# Substitutions in an antibody Fv against an Acinetobacter repeat protein

The target was a tetratricopeptide repeat protein from Acinetobacter, possibly a single domain of it: ITLVQLDQSEKAVQVYDELISQFKDSKIEEIQGILAKAYFNNGVALGDLDQSEKAVQVYAEFISQFKDSKNEEIQDAITRATKKIARNKL

The starting binder was an antibody Fv: VH: QVQLVQSGAEVKKPGASVKVSCKASGYTFTRYYISWVRQAPGQGLEWMGWIDPKNGNTSYNQKLQGRVTMTTDTSTSTAYMELRSLRSDDTAVYYCARNARRESPYFAYWGQGTLVTVSS VL: DIVMTQSPDSLAVSLGERATINCKSSQSLRDFFYGGDFVTWYQQKPGQPPKLLIYWASNRASGVPDRFSGSGSGTDFTLTISSLQAEDVAVYYCQSSDDDGTTFGQGTKLEIK

Backbone model:
Amino acid sequence: ITLVQLDQSEKAVQVYDELISQFKDSKIEEIQGILAKAYFNNGVALGDLDQSEKAVQVYAEFISQFKDSKNEEIQDAITRATKKIARNKL
Amino acid sequence: QVQLVQSGAEVKKPGASVKVSCKASGYTFTRYYISWVRQAPGQGLEWMGWIDPKNGNTSYNQKLQGRVTMTTDTSTSTAYMELRSLRSDDTAVYYCARNARRESPYFAYWGQGTLVTVSS
Amino acid sequence: DIVMTQSPDSLAVSLGERATINCKSSQSLRDFFYGGDFVTWYQQKPGQPPKLLIYWASNRASGVPDRFSGSGSGTDFTLTISSLQAEDVAVYYCQSSDDDGTTFGQGTKLEIK
């Protein structure tokens, strides 16, 4: 495999950071779904870039932002993000 | 070129332990998980666990009942899998495999396999 | 625990004909956040390690011939070889993973009829 995964992940982080910045305070449900995906996938992309400290920070922000969500998929993602934080700390 | 080169075949008696090595080259060792997968003769693939070489964290298949320990040595870019309290049904080819990306759980790169035979 | 069940266990297909291998998961493999189904297919020839064919249900790995394709969603997935070649004789495995681990199907042996 010759593809440069770092370039794809760096572009992904840029896109997700922009989405988070633009929509962070929205209360609209559809935008909340987009924002949740941006947080979670930003953490994953940062992990792929070997930026574990930043990835942990982004997952923590995701959990804080969405902890009271009634959306079952978002609650599942919070469980997943919690595990990723624990596995990246040390 | 990514390569995973495993230690040679082993013959063990029941109750013993075996430790298989997997030397990685061609990439930054700490950036990708290493999984271990075994295959009994004529049987399918069974995932044993993964290790994160960056921090030593592991996740093991519960069916192995705590008999497995995975470690790495980052100074030699080598992963190890130790299986204790061997039984005859542990006879298998043992593979190491690297994830395609750190958090992408499919295996683009595999070692050549190590046959471990457990017989009395 | 996710269980991956392949069918059939073995399959004989004439050269040049279509081969179809199915994989069913015990629960949905849809990753809502990634936006895809995490299913991977491998080919294994005797005495060799598995070789990656398909990832994320339908993406062909580098160097894999166009006759190989993956499809399906949710719990039901298919590997198709559109025109079987002699070198395609192998055992095929599907795989899924979650954050805690990886599960393989039991394998499907493909032979020439």

H: and L: mark the binder's heavy and light chains, and unprefixed residues belong to the target. Numbering runs sequentially along each chain. All structures and outcomes here were predicted, and none was measured.

The site was mostly helical. At the start, L:F33 of CDR-L1 lay against A36, K37, F40, F62, I74 and A77. Acidic binder residues met the basic R80, K83, K84 and R87, while the heavy chain also reached the acidic D48 and D50. Each step was compared with the reference, meaning the best design so far.

## Step 1: H:E103Q/L:D99N

Changing H:E103 in CDR-H3 and L:D99 in CDR-L3 to their amides gave a design that underperformed in silico, so the starting design remained the reference.

H:E103 had formed a salt bridge with K84 and a backbone hydrogen bond with D48, and L:D99 had made a backbone hydrogen bond with R87. The variant could not be placed reliably on the target. Losing negative charge beside a basic surface is a plausible cause, though neither substitution was tested alone.

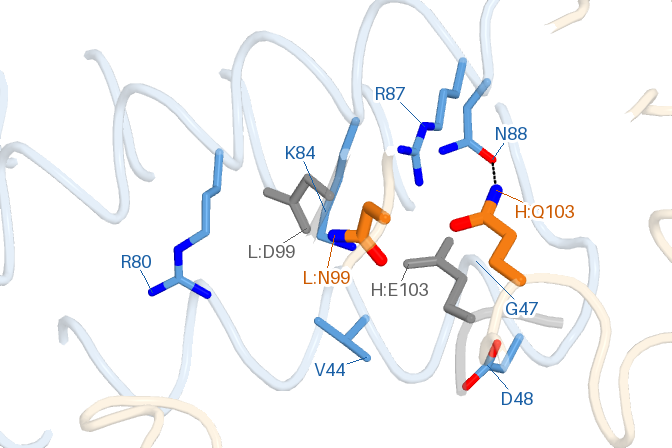
H:E103Q/L:D99N near D48, K84 and R87, with old side chains in gray, new ones in orange and target residues in blue. In every panel, a dashed line is a polar contact in that particular model; the description keeps to bonds found in a majority of the models.

## Step 2: H:K54R/L:F32Q

H:K54R in CDR-H2 and L:F32Q in CDR-L1 together performed on a par with the reference and were not kept.

The arginine retained the lysine's hydrogen bond to S52 but gave up its salt bridge with D50, bonding instead to the backbone of R87 and N88. The glutamine still rested on E73, though not on K37 as the phenylalanine had. Gains and losses, here and elsewhere, may have cancelled.

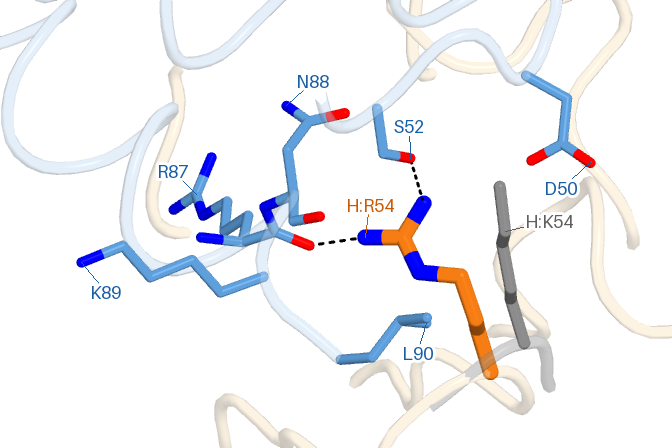
H:K54R with D50, S52, R87 and N88.

## Step 3: L:F32D

On its own, L:F32D also matched the reference in silico and was set aside.

The aspartate lost the contact with K37 and put a negative charge close to E73, while H:E103 lost its backbone bond to D48. That even this unfavorable pairing was tolerated suggests the aromatic ring contributed little.

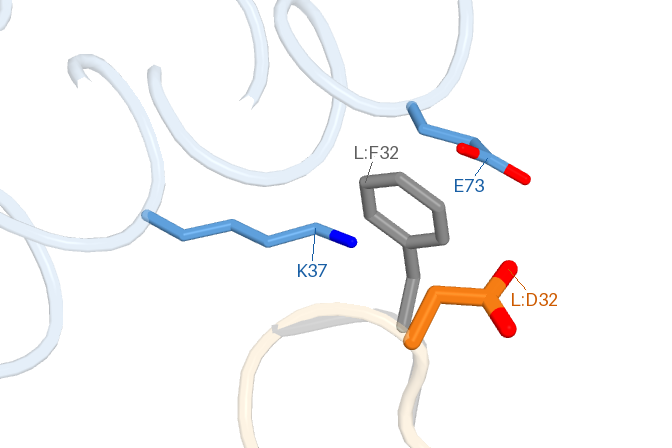
L:F32D beside K37 and E73.

## Step 4: H:R102N/L:D99E

The design carrying H:R102N in CDR-H3 and L:D99E underperformed, leaving the reference unchanged.

H:R102 had only brushed the region around G47 and N88, and L:D99 had bonded to R87. No dependable binding arrangement emerged for the variant. Glutamate preserves the charge at L:99, so its extra length, the loss of the arginine, or both could have been responsible.

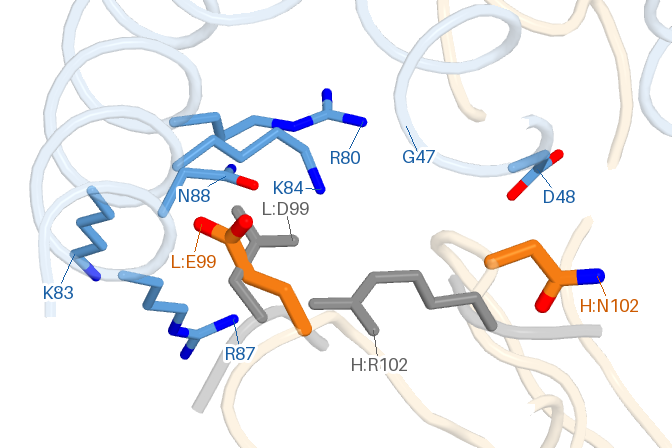
H:R102N/L:D99E near G47, D48, R87 and N88.

## Step 5: H:R101L

H:R101L, in CDR-H3, outperformed the starting design in silico and became the reference.

The arginine had leaned on D48 without forming a salt bridge. Leucine kept that contact and added Q5 and L6, so a compact nonpolar side chain seems to suit this spot better than a long charged one. Next door, H:R102 settled against G47 and hydrogen-bonded to N88, although L:Y34 lost its contact with V44.

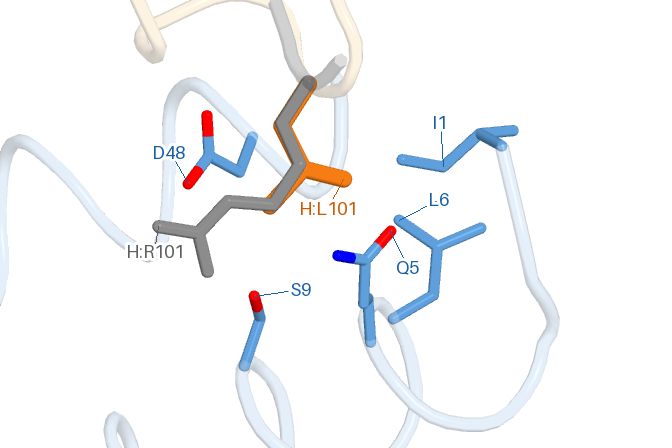
H:R101L with Q5, L6 and D48.

## Step 6: H:P105W/L:Y34L

Adding H:P105W in CDR-H3 and L:Y34L in CDR-L1 produced a design that outperformed the reference, and both were carried forward.

Neither proline nor tryptophan at H:105 touched the target consistently. Where L:Y34 had only grazed N41, leucine packed against L3, N41 and V44 and made a backbone hydrogen bond to T2. L:D99 also gained a salt bridge with K84. The leucine offers the more visible explanation, but the tryptophan could have helped by reshaping its loop.

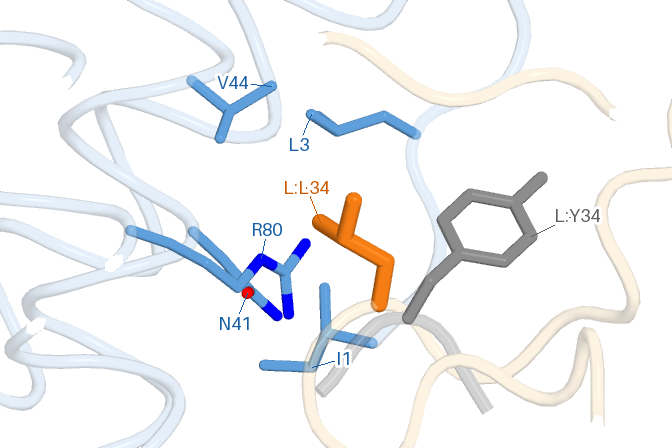
L:Y34L near L3, N41 and V44.

## Step 7: H:D52N/L:D31G

With H:D52N in CDR-H2 and L:D31G in CDR-L1, the design underperformed by a wide margin, and the pair was dropped.

H:52 was at the fringe of R87 before and after. Glycine at L:31, however, removed the salt bridge to R80. The binder shifted on the target, and L:F33 came away from A36 and K37. The aspartate may have held CDR-L1 in place, and glycine may have loosened the loop, though a contribution from H:D52N cannot be excluded.

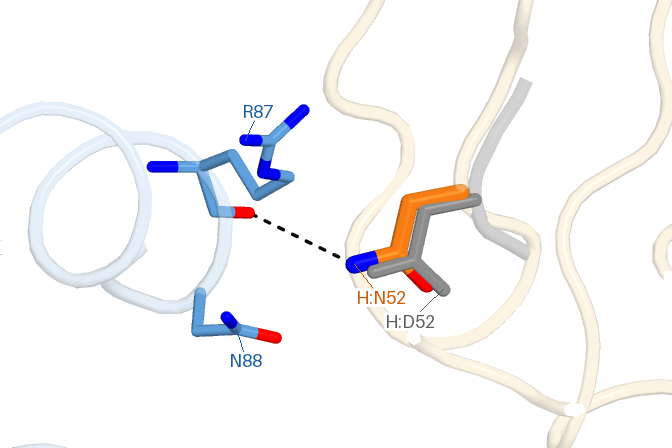
H:D52N beside R87 and N88.

## Step 8: L:R30Y/L:F32S

The CDR-L1 pair L:R30Y/L:F32S outperformed the reference in silico and replaced it.

L:30 made no lasting target contact as either residue, and serine at L:32 barely reached K37 and E73, where phenylalanine had packed. Nearby, L:L34 traded N41 and V44 for F40. The contacts do not clearly explain the gain, which might reflect a change in loop shape.

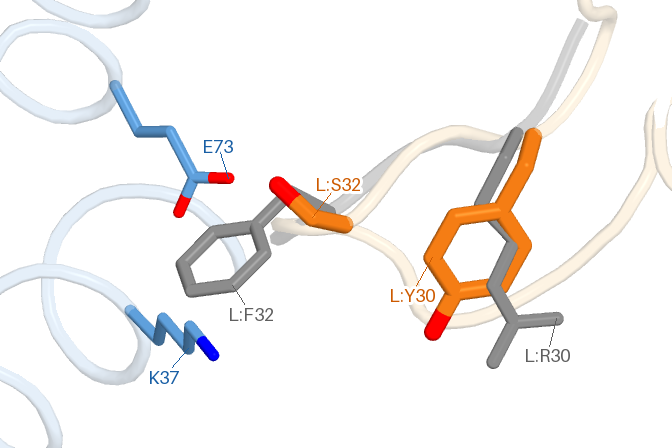
L:R30Y/L:F32S with K37 and E73.

## Step 9: H:R31K/H:D52T

H:R31K in CDR-H1, combined with H:D52T, underperformed and was not retained.

Lysine stayed against D50 but lacked the arginine's hydrogen bond to the D48 backbone, perhaps because it is shorter and offers fewer donors. Threonine lost the aspartate's faint contact with R87, and H:N57 no longer bonded to that residue's backbone. Either substitution could account for the decline.

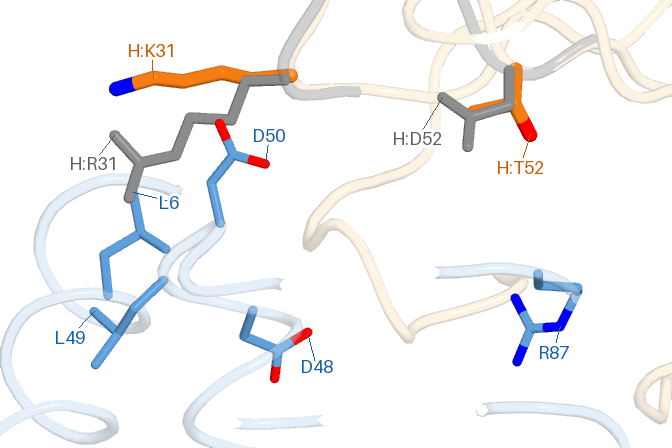
H:R31K/H:D52T near D48, D50 and R87.

## Step 10: L:S32T

L:S32T made no appreciable difference in silico, so serine stayed.

With its extra methyl group, threonine packed against E73, which serine had hardly touched. As with the earlier variants at L:32, contact in this area seemed to count for little.

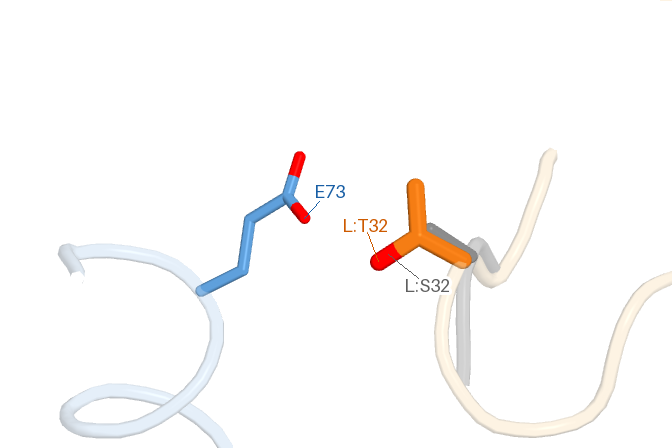
L:S32T next to E73.

## Step 11: L:D31E/L:L34Y

Lengthening L:D31 to glutamate while returning L:L34 to tyrosine gave a design that underperformed heavily. Neither change was kept.

Glutamate maintained the salt bridge with R80, so that bridge alone was not enough. Tyrosine gave up leucine's packing on F40 and only skimmed N41. This fits a preference for leucine at L:34, but the longer acid may also have disturbed the loop.

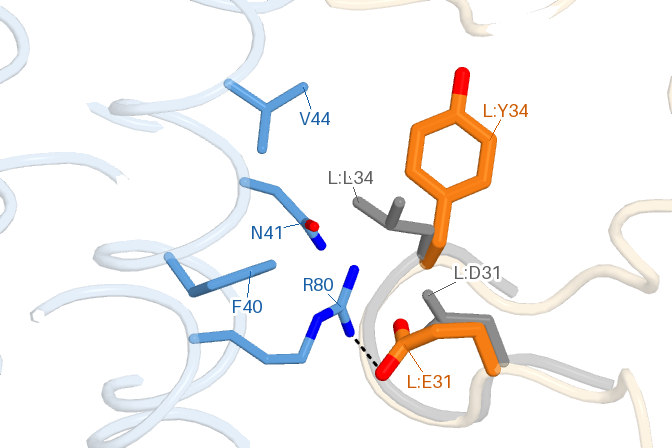
L:D31E/L:L34Y with F40, N41 and R80.

## Step 12: H:N55E/H:A100V

The reference held against H:N55E in CDR-H2 and H:A100V in CDR-H3, which together underperformed in silico.

H:N55 had hydrogen-bonded to the backbone of R87 and K89 and rested on L90. Glutamate made only glancing contacts there, plausibly because a carboxylate cannot donate hydrogen bonds to backbone carbonyls. Valine just reached T2 and Q5, where alanine had made no regular contact, and its share in the result is unknown.

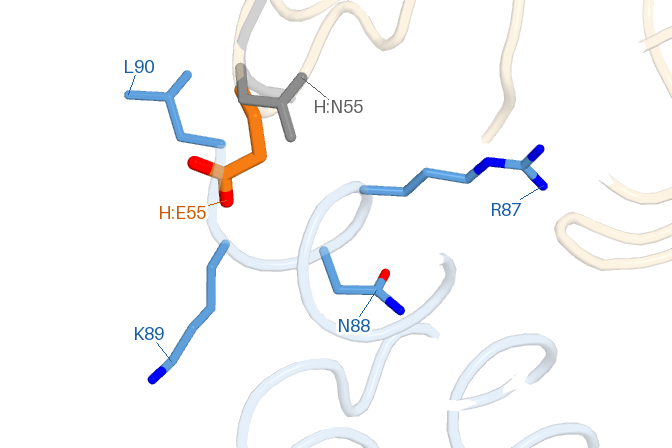
H:N55E near R87, N88, K89 and L90.

## Step 13: H:R102I/L:Y55V

Pairing H:R102I with the framework substitution L:Y55V led to a design that underperformed and was discarded.

Isoleucine packed on G47 and D50 but could not replace the arginine's hydrogen bond to N88. CDR-H2 also lost the contacts of H:W50 and H:N55 with R87, along with the salt bridge from H:K54 to D50. L:55 remained marginal to Q5, so the visible changes lay mainly on the heavy chain.

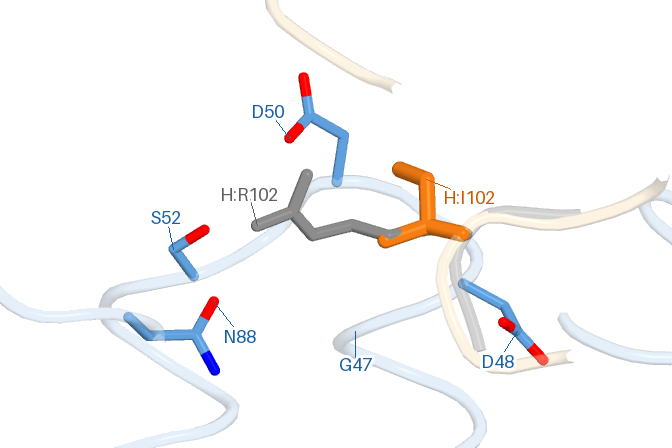
H:R102I with G47, D50 and N88.

## Step 14: H:A100S/L:F33L

H:A100S/L:F33L came out level with the reference in silico and was not adopted.

H:100 stayed clear of the target. Leucine at L:33 lost phenylalanine's contacts with A36, F62, E73 and I74, but kept K37, F40, A77 and the backbone bond to N41, and added R80. A smaller hydrophobic residue apparently covered enough of this patch, at least alongside the serine.

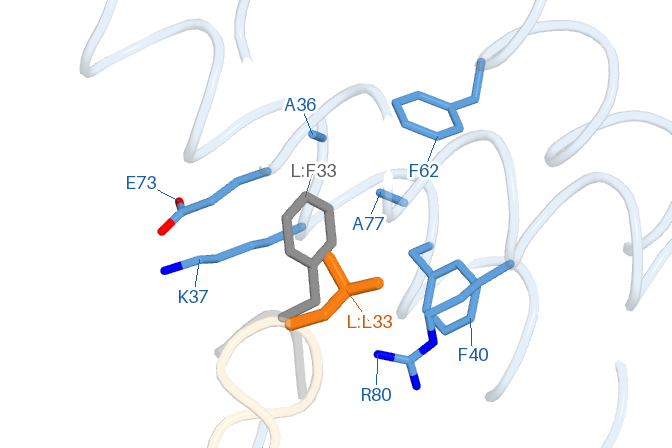
L:F33L among K37, F40, F62, A77 and R80.

## Step 15: H:R102S

H:R102S alone underperformed sharply, and the reference stood.

Serine formed new hydrogen bonds with G47, D48 and R87, but lost the one to N88. The same CDR-H2 contacts disappeared as with isoleucine. Because this substitution came alone, it strongly suggests that the long arginine helped seat the heavy chain, a role that extra local hydrogen bonds could not fill.

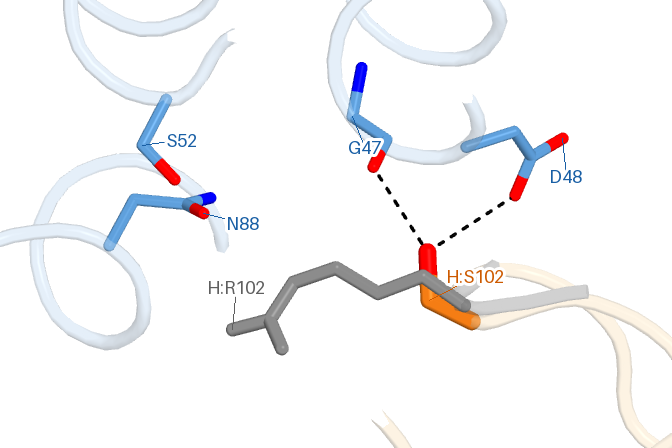
H:R102S near G47, D48 and N88.

## The best design

The design from step 8 was best overall and far outperformed the start in silico, with a confidently predicted interface. It carried H:R101L, H:P105W, L:R30Y, L:F32S and L:Y34L.

Its sequence was: VH: QVQLVQSGAEVKKPGASVKVSCKASGYTFTRYYISWVRQAPGQGLEWMGWIDPKNGNTSYNQKLQGRVTMTTDTSTSTAYMELRSLRSDDTAVYYCARNALRESWYFAYWGQGTLVTVSS VL: DIVMTQSPDSLAVSLGERATINCKSSQSLYDSFLGGDFVTWYQQKPGQPPKLLIYWASNRASGVPDRFSGSGSGTDFTLTISSLQAEDVAVYYCQSSDDDGTTFGQGTKLEIK

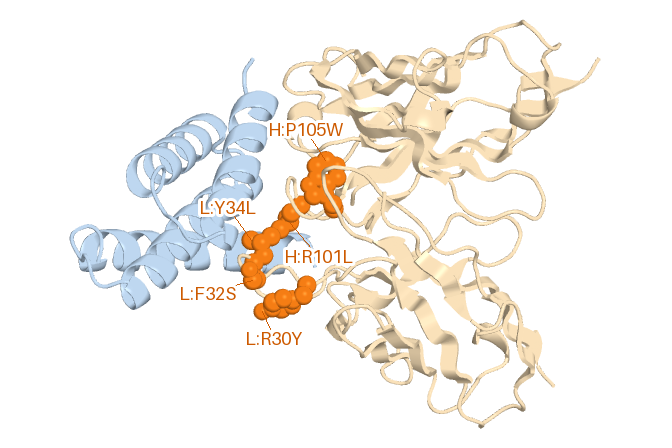
The final complex, with the target in pale blue, the binder in pale orange and side chains that differ from the start as orange spheres.

## What this target wants from a binder

The predictions favor nonpolar side chains on the helical surfaces: leucine at H:101 against Q5 and L6, phenylalanine or possibly leucine at L:33 around F40 and A77, and probably leucine at L:34. L:32 is permissive, and the value of H:W105 and L:Y30 was never isolated.

The basic face appears to suit acids, with L:D31 at R80, H:E103 at K84, L:D99 at K84 and R87, and the unvaried L:D100 at K83 and R87. Around D48, D50 and R87 to K89, the models favor hydrogen-bond donors such as H:R31, H:N55 and especially H:R102.

The clearest thing to avoid is replacing H:R102 with a short side chain. Designs that neutralized or lengthened the interface acids, altered H:D52, put an acid at H:55 or restored tyrosine at L:34 also underperformed in silico, although those warnings rest on paired substitutions.